Tuning an antibody Fv against a helix-turn-helix protein

The surface this antibody covered on its target, a helix-turn-helix DNA-binding domain protein, centred on a helix near the C-terminus, where exposed leucines lay among arginines. It extended to a neighbouring patch of aromatic and polar side chains.

Target sequence: MTKQSELLGNVLLGLADIAELLGLSPASVRTYHTDANRRRREGNPLDQDMPAPDMVIGRTPAWKRETIDAWKSEREAAAQRNLDRLRQPRGPRTPEPVA

Starting Fv: VH: EVQLVQSGAEVKKPGESLKISCKGSGYTFNLDAVGWVRQMPGKGLEWMGIIILDDSFTRYSPSFQGQVTISADKSITTAYLQWSSLKASDTAMYYCARMPVLFKRSGFELWGQGTLVTVSS VL: DIVMTQTPLSSPVTLGQPASISCRSSQSLLYSGGTNLLSWLQQRPGQPPRLLIYEASNRDSGVPDRFSGSGAGTDFTLKISRVEAEDVGVYYCMQDLESPFTFGGGTKVEIK

This is the structural model for those sequences.
Amino acid sequence: MTKQSELLGNVLLGLADIAELLGLSPASVRTYHTDANRRRREGNPLDQDMPAPDMVIGRTPAWKRETIDAWKSEREAAAQRNLDRLRQPRGPRTPEPVA
Amino acid sequence: EVQLVQSGAEVKKPGESLKISCKGSGYTFNLDAVGWVRQMPGKGLEWMGIIILDDSFTRYSPSFQGQVTISADKSITTAYLQWSSLKASDTAMYYCARMPVLFKRSGFELWGQGTLVTVSS
Amino acid sequence: DIVMTQTPLSSPVTLGQPASISCRSSQSLLYSGGTNLLSWLQQRPGQPPRLLIYEASNRDSGVPDRFSGSGAGTDFTLKISRVEAEDVGVYYCMQDLESPFTFGGGTKVEIK
Repeated sequence: MTKQSELLGNVLLGLADIAELLGLSPASVRTYHTDANRRRREGNPLDQDMPAPDMVIGRTPAWKRETIDAWKSEREAAAQRNLDRLRQPRGPRTPEPVA
Repeated sequence: EVQLVQSGAEVKKPGESLKISCKGSGYTFNLDAVGWVRQMPGKGLEWMGIIILDDSFTRYSPSFQGQVTISADKSITTAYLQWSSLKASDTAMYYCARMPVLFKRSGFELWGQGTLVTVSS
Repeated sequence: DIVMTQTPLSSPVTLGQPASISCRSSQSLLYSGGTNLLSWLQQRPGQPPRLLIYEASNRDSGVPDRFSGSGAGTDFTLKISRVEAEDVGVYYCMQDLESPFTFGGGTKVEIK
């Protein structure tokens, strides 16, 4: 009797683990996940969306730590750009290729 | 559930001071921007200013610069709007609204229930 | 200041019929990353504003799909495909590209 989770051996994060990691409520993370899934299904993903789960065990989504860390890093960089925009009296020009 | 809860309605006289509050909950509230919006009776929405809770950076609409003070206490996730001397023309509904900088680039996604301020002699 | 001009000022609509609201900005709302920093808000009678659409075309969580936003640059449109009784209220566009953030004058949607 071999479980797929035992075969993967890596630390996988559920919604509650992600909430703790990001300092968010579990309800908020669930909403972000649900909205991201809906947008992917509809073909209209947003760049800030939670990444797709790396796997689904039964009905439970799971992510590798590295997947969430990359997303968190990108969100923190985007947050800083948004804060910089809010601090300026005029908006920045058309975006650079690296965003 | 994530909410912004504002302090209750106020009835004041001209010349009195007032500080109203907007208390929120959220995952990264101190990275959020909280805006204040005035709605005079029967009129549209007017942006008064915004505060970034992380460092209390504030930006005012020129129409409100020097007329009000926007502040925050991030330890209790609360933003404030304050008058040192109210005028009858300050009679309005005042809303706070949150811009979640981390997950959206723009838009006030969450609004308080409003605080009605009535200033009359 | 970026001036936001909404038309019409009032939109009486037969229940079940579409409504269309226009918003024009005096300057382009295009921001870094190719997005337009234009939001649509709904204010039902006696209620606070509610976000409907952000970045010109993205519905906020829980907003029915009969609401859609479109446009770019200086011209934006909010459409309600089939107006329901609960859609009565005032609709505002708003820009937050640059300070001072500004709203349109509002469009009252009502059932005739």

Structures and binding outcomes alike came from predicted complexes, and nothing was measured. Numbering runs sequentially along each chain; antibody residues are marked VH or VL, and unmarked residues belong to the target.

At the start, VH CDR2 lay against L83 and R87, while VH CDR3 reached from the helix across to L24, Y32 and W71. VL Y31 and VL L37 rested on R85, and VH M99 and VL F101 on L86. Each candidate was built on the best design so far, the incumbent, and compared with it.

After VH I52H and VL S32N/G33K, the Fv was predicted to bind more loosely. VH I52 had packed against L83 and R87, whereas both VL positions only grazed the target's tail. The candidate could not be placed reliably, so a poor fit of polar histidine against leucine is only a guess.

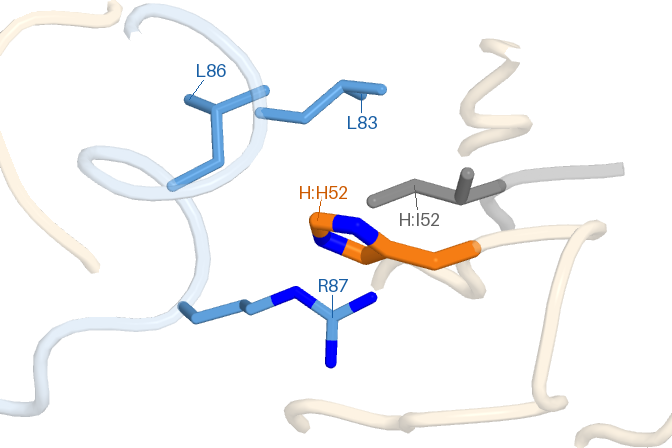
VH I52H beside L83, L86 and R87, with the old side chain gray, the new one orange and target residues blue. Throughout, dashed lines are the polar contacts of just the one model drawn; the description keeps to bonds found in a majority of the models.

Swapped into the incumbent, VH I50N and VL L37I impaired predicted binding. VH I50 had sat at the edge of L86, and VL L37 against R85. No dependable pose emerged, but an amide beside a leucine, or altered branching beside the arginine, could have spoiled the packing.

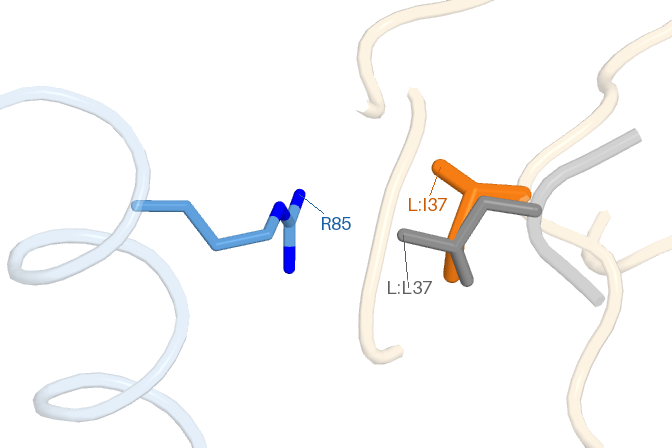
VL L37I next to R85.

For VH D55G/M99D against the incumbent, the predicted advantage went to the incumbent. The changes removed an acid paired with R87 and put a charge where methionine had covered L86. Either could have been costly, though the new arrangement was too uncertain to read.

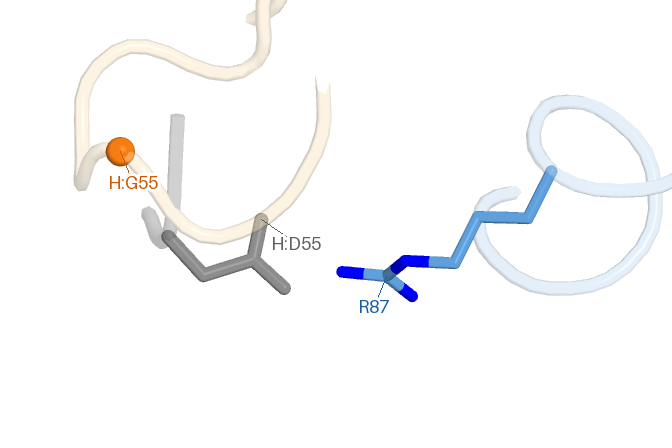
VH D55G near R87, with the candidate laid onto the incumbent's pose.

With VH R59N and VL G33Y, the Fv was expected to bind about as before, so the incumbent stayed. The asparagine hydrogen-bonded to the backbone of L86 and Q88 in place of arginine's bond to that of R87, and the tyrosine reached R81. VH F103 lost its backbone bond to Q48, so gains and losses may have cancelled.

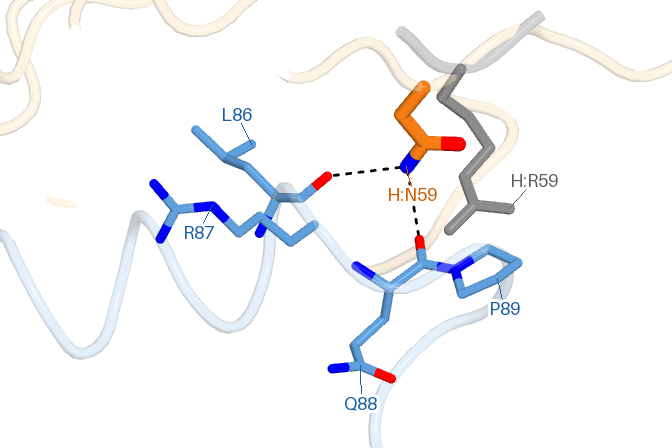
VH R59N alongside L86, R87, Q88 and P89.

Introducing VH L102F/R105D boosted predicted binding, and this candidate became the incumbent. Leucine had touched R75 and E76; the larger phenylalanine also reached L22, W71 and K72, and its backbone bonded to R75. The aspartate traded arginine's salt bridge with D47 for one with R75 and hydrogen-bonded to N82. Elsewhere, VH E109 gained a bond to Y32, and VL E55 one to Q48. Fuller packing and an acid facing an arginine-rich helix both plausibly helped.

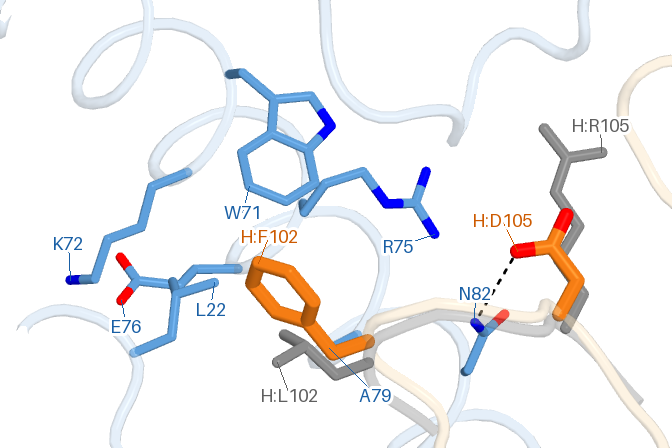
VH L102F/R105D among L22, W71, K72, R75, E76 and N82.

Set against the new incumbent, VH F29L/I52R fell far behind in predicted binding and had no trustworthy pose. VH F29 had only brushed the L22 to L24 stretch. The likelier culprit was the arginine, which would bring positive charge up to R87 where isoleucine had supplied nonpolar packing.

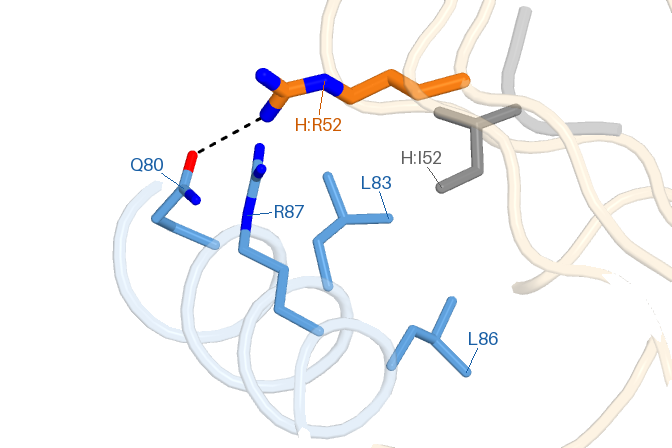
VH I52R near Q80, L83, L86 and R87.

After VH F102L and VL Y31F, modelled binding was looser. The restored leucine retreated to R75 and E76, giving up L22, W71 and K72, and VH V101 lost its backbone bond to N82. VL F31 still lay on R85 without the hydroxyl, which suggests that losing the VH ring mattered more.

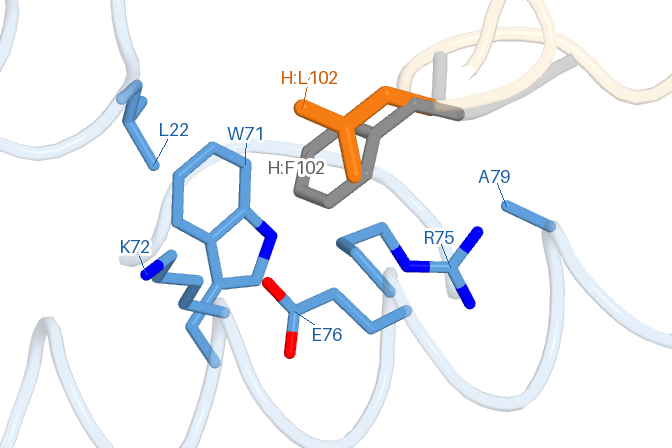
VH F102L amid L22, W71, K72, R75 and E76.

Putting VH F102G/D105S/E109D into the incumbent severely impaired predicted binding. Together the changes deleted the ring, removed the charge that paired with R75 and shortened the acid that reached Y32. Without a reliable structure, the damage could not be apportioned.

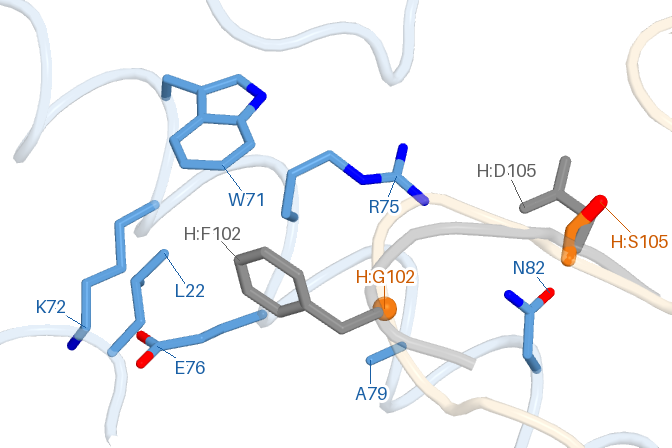
VH F102G/D105S overlaid on the incumbent's pose, with L22, W71, R75 and N82.

Between VH F57L/S106L and the incumbent, the prediction strongly favored the incumbent. VH F57 had lain against R87, and VH S106 had just reached R85. The candidate's placement was uncertain, but leucine lacks the flat face that suits an arginine, and it may also have crowded the serine's site.

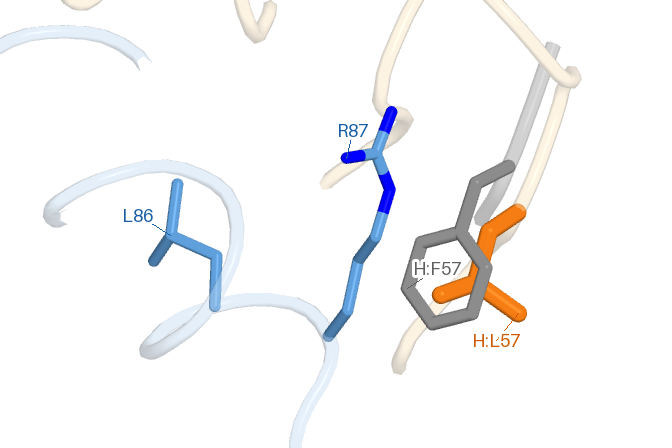
VH F57L beside L86 and R87.

With VH R59F/F102Y, the Fv was predicted to bind far more loosely, in no well-defined orientation. Phenylalanine could not replace the arginine's hydrogen bonds to the backbone of R87 and Q88. Tyrosine kept the ring at VH 102, though its hydroxyl may have been unwelcome near L22 and W71.

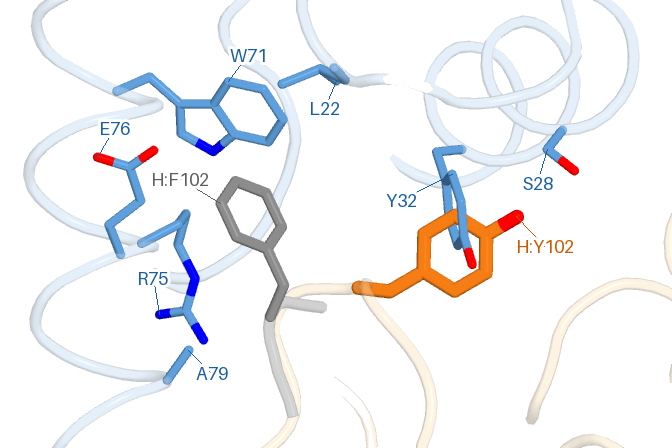
VH F102Y laid onto the incumbent's pose, near L22, Y32, W71 and R75.

The VH I50V/D54P changes weakened predicted binding. Valine skimmed L86 as isoleucine had, and proline came just within reach of L83, where the aspartate had no steady partner. VH I52 gained L86, while VH E109 lost its bond to Y32. These small shifts did not clearly explain the result.

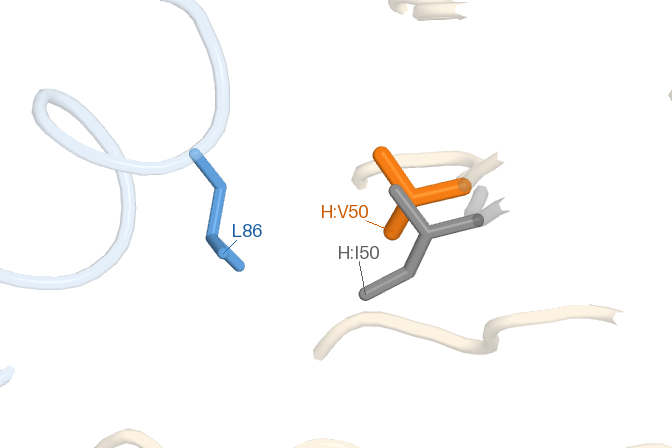
VH I50V next to L86.

For VH I52S/F102L against the incumbent, the computed advantage lay with the incumbent. Serine hardly reached L83 and R87, which isoleucine had covered. This time the leucine held on to L22, W71 and R75, but VH V101 came away from N82 and L83. Thinner packing along the helix was a plausible cause.

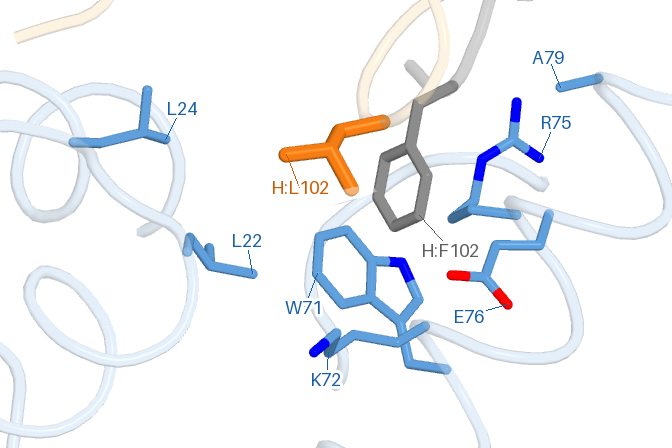
VH F102L with L22, L24, W71, R75 and E76.

After VH Y27D/V101L and VL L37F, the Fv was predicted to bind more tightly, and all three changes were carried forward. The aspartate kept tyrosine's contact with L24 and added hydrogen bonds to S28 and the S25 backbone, as suits a short acid near the start of a helix. VH L101 stayed on N82 and L83 but lacked valine's A79 contact and backbone bond to N82. VL F37 remained on R85, which gained a bond from the VL L97 backbone. The new polar contacts may have outweighed the losses.

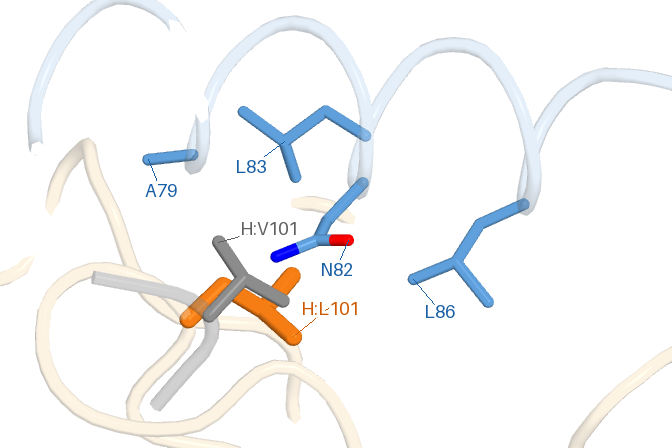
VH V101L against A79, N82, L83 and L86.

Swapped into this incumbent, VH K104D and VL L97V greatly impaired predicted binding. The lysine had only grazed R75 and N82, and the aspartate found no steady partner. The backbone bond from VL 97 to R85 disappeared, and the pose shifted, detaching VH D27 from L24, S25 and S28. Much of the cost may thus have arisen away from the changed sites.

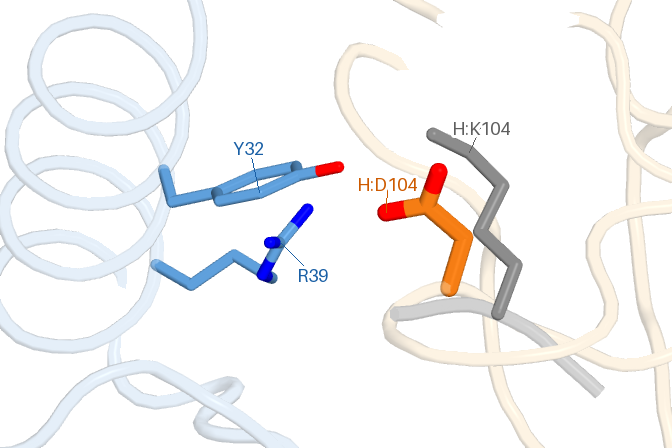
VH K104D with Y32 and R39.

Compared with the incumbent, VH D27E/D55S was at a large predicted disadvantage and yielded no credible pose. Glutamate kept the charge but may have been too long for the bonds to S25 and S28, while serine gave up the salt bridge to R87.

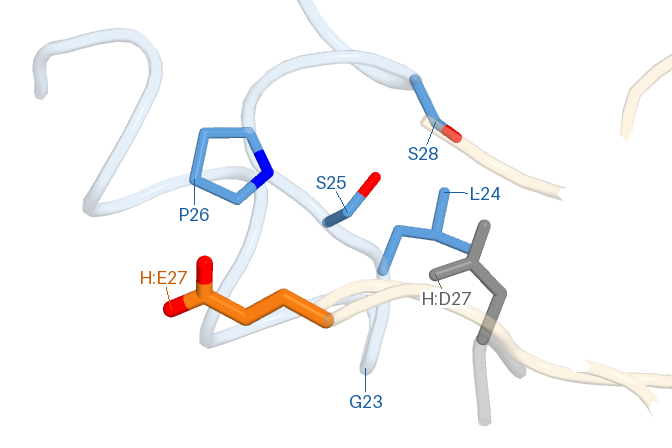
VH D27E superposed on the incumbent's pose, near L24, S25 and S28.

With VH R59D/F103L and VL Y54D, the Fv was expected to bind more loosely. In a shifted pose, VH D59 exchanged the bond to the R87 backbone for a salt bridge with R93. VH L103 kept Y32 but lost L24 and W71, and VL D54 lost tyrosine's faint contacts. VH I52 also left R87. The new charge pair apparently did not repay the lost packing.

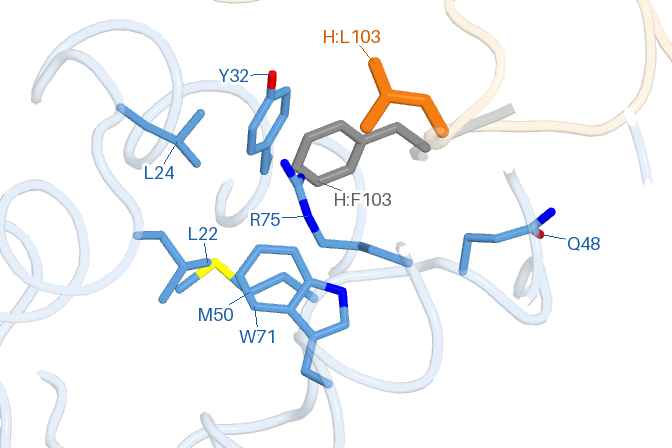
VH F103L among L24, Y32, Q48 and W71.

Introducing VH F103V/D105G sharply reduced predicted binding. Valine touched only Q48 where the ring had spanned L24, Y32 and W71, and glycine surrendered the R75 salt bridge and the bonds to N82 and R85. The pose moved, probably because VH CDR3 had loosened its hold on the aromatic patch and the helix at once.

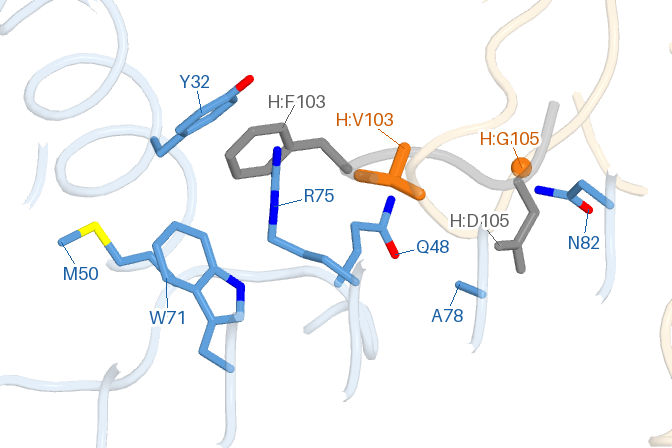
VH F103V/D105G near Y32, Q48, W71, R75 and N82.

For VH K104D and VL F37L against the incumbent, the predicted advantage went to the candidate, which replaced it. The pose shifted, and where lysine had made only glancing contact, the aspartate formed a salt bridge with R81 and hydrogen bonds to Q48, despite lying near the acidic D47 and E74. The restored VL L37 still lay on R85, and VH I52 and VH M99 closed on L86. The same aspartate had fared badly alongside VL V97 and VL F37, so its value seemed to depend on its neighbours and the pose.

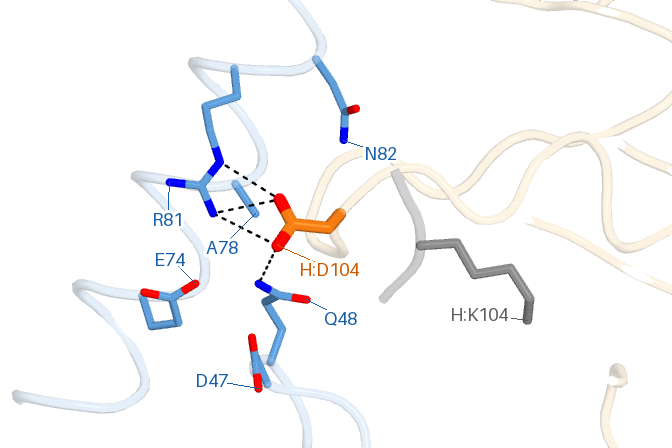
VH K104D with D47, Q48, E74 and R81, the previous binder laid onto the new pose.

That candidate was the best overall, with a confidently modelled interface and far better predicted binding than the start. It carried VH Y27D/V101L/L102F/K104D/R105D, with VL back at its original sequence.

Final Fv: VH: EVQLVQSGAEVKKPGESLKISCKGSGDTFNLDAVGWVRQMPGKGLEWMGIIILDDSFTRYSPSFQGQVTISADKSITTAYLQWSSLKASDTAMYYCARMPLFFDDSGFELWGQGTLVTVSS VL: DIVMTQTPLSSPVTLGQPASISCRSSQSLLYSGGTNLLSWLQQRPGQPPRLLIYEASNRDSGVPDRFSGSGAGTDFTLKISRVEAEDVGVYYCMQDLESPFTFGGGTKVEIK

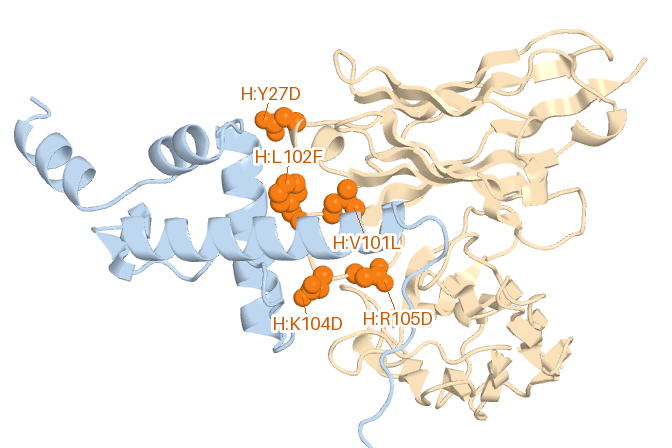
The whole final complex, with the target pale blue, the binder pale orange and side chains that differ from the start as orange spheres.

The predictions favored a binder that covered the helix's leucines with nonpolar side chains and met its arginines with acids and rings. VH I50, VH I52, VH M99 and VL F101 gathered on L86, with VH I52 also on L83. VH D55 and VH F57 held R87, and VH R59 bonded to the adjacent backbone. VH D104 paired with R81, while VH D105, having left R75, joined VL D96 in pairing with R85, which VL Y31 and VL L37 flanked. Phenylalanine was preferred at VH 102, finally on R75 and A79, and at VH 103, on Y32, L46 and Q48. The VH L101 backbone bonded to A79 and N82, and a short acid at VH 27 suited S25 and S28.

Because changes always came in groups, these preferences remain inferences. On that footing, the predictions argued against polar or charged replacements at VH 50, 52 and 99, against removing the acids at VH 55 and 105, and against exchanging the rings at VH 57, 102 and 103 for smaller side chains.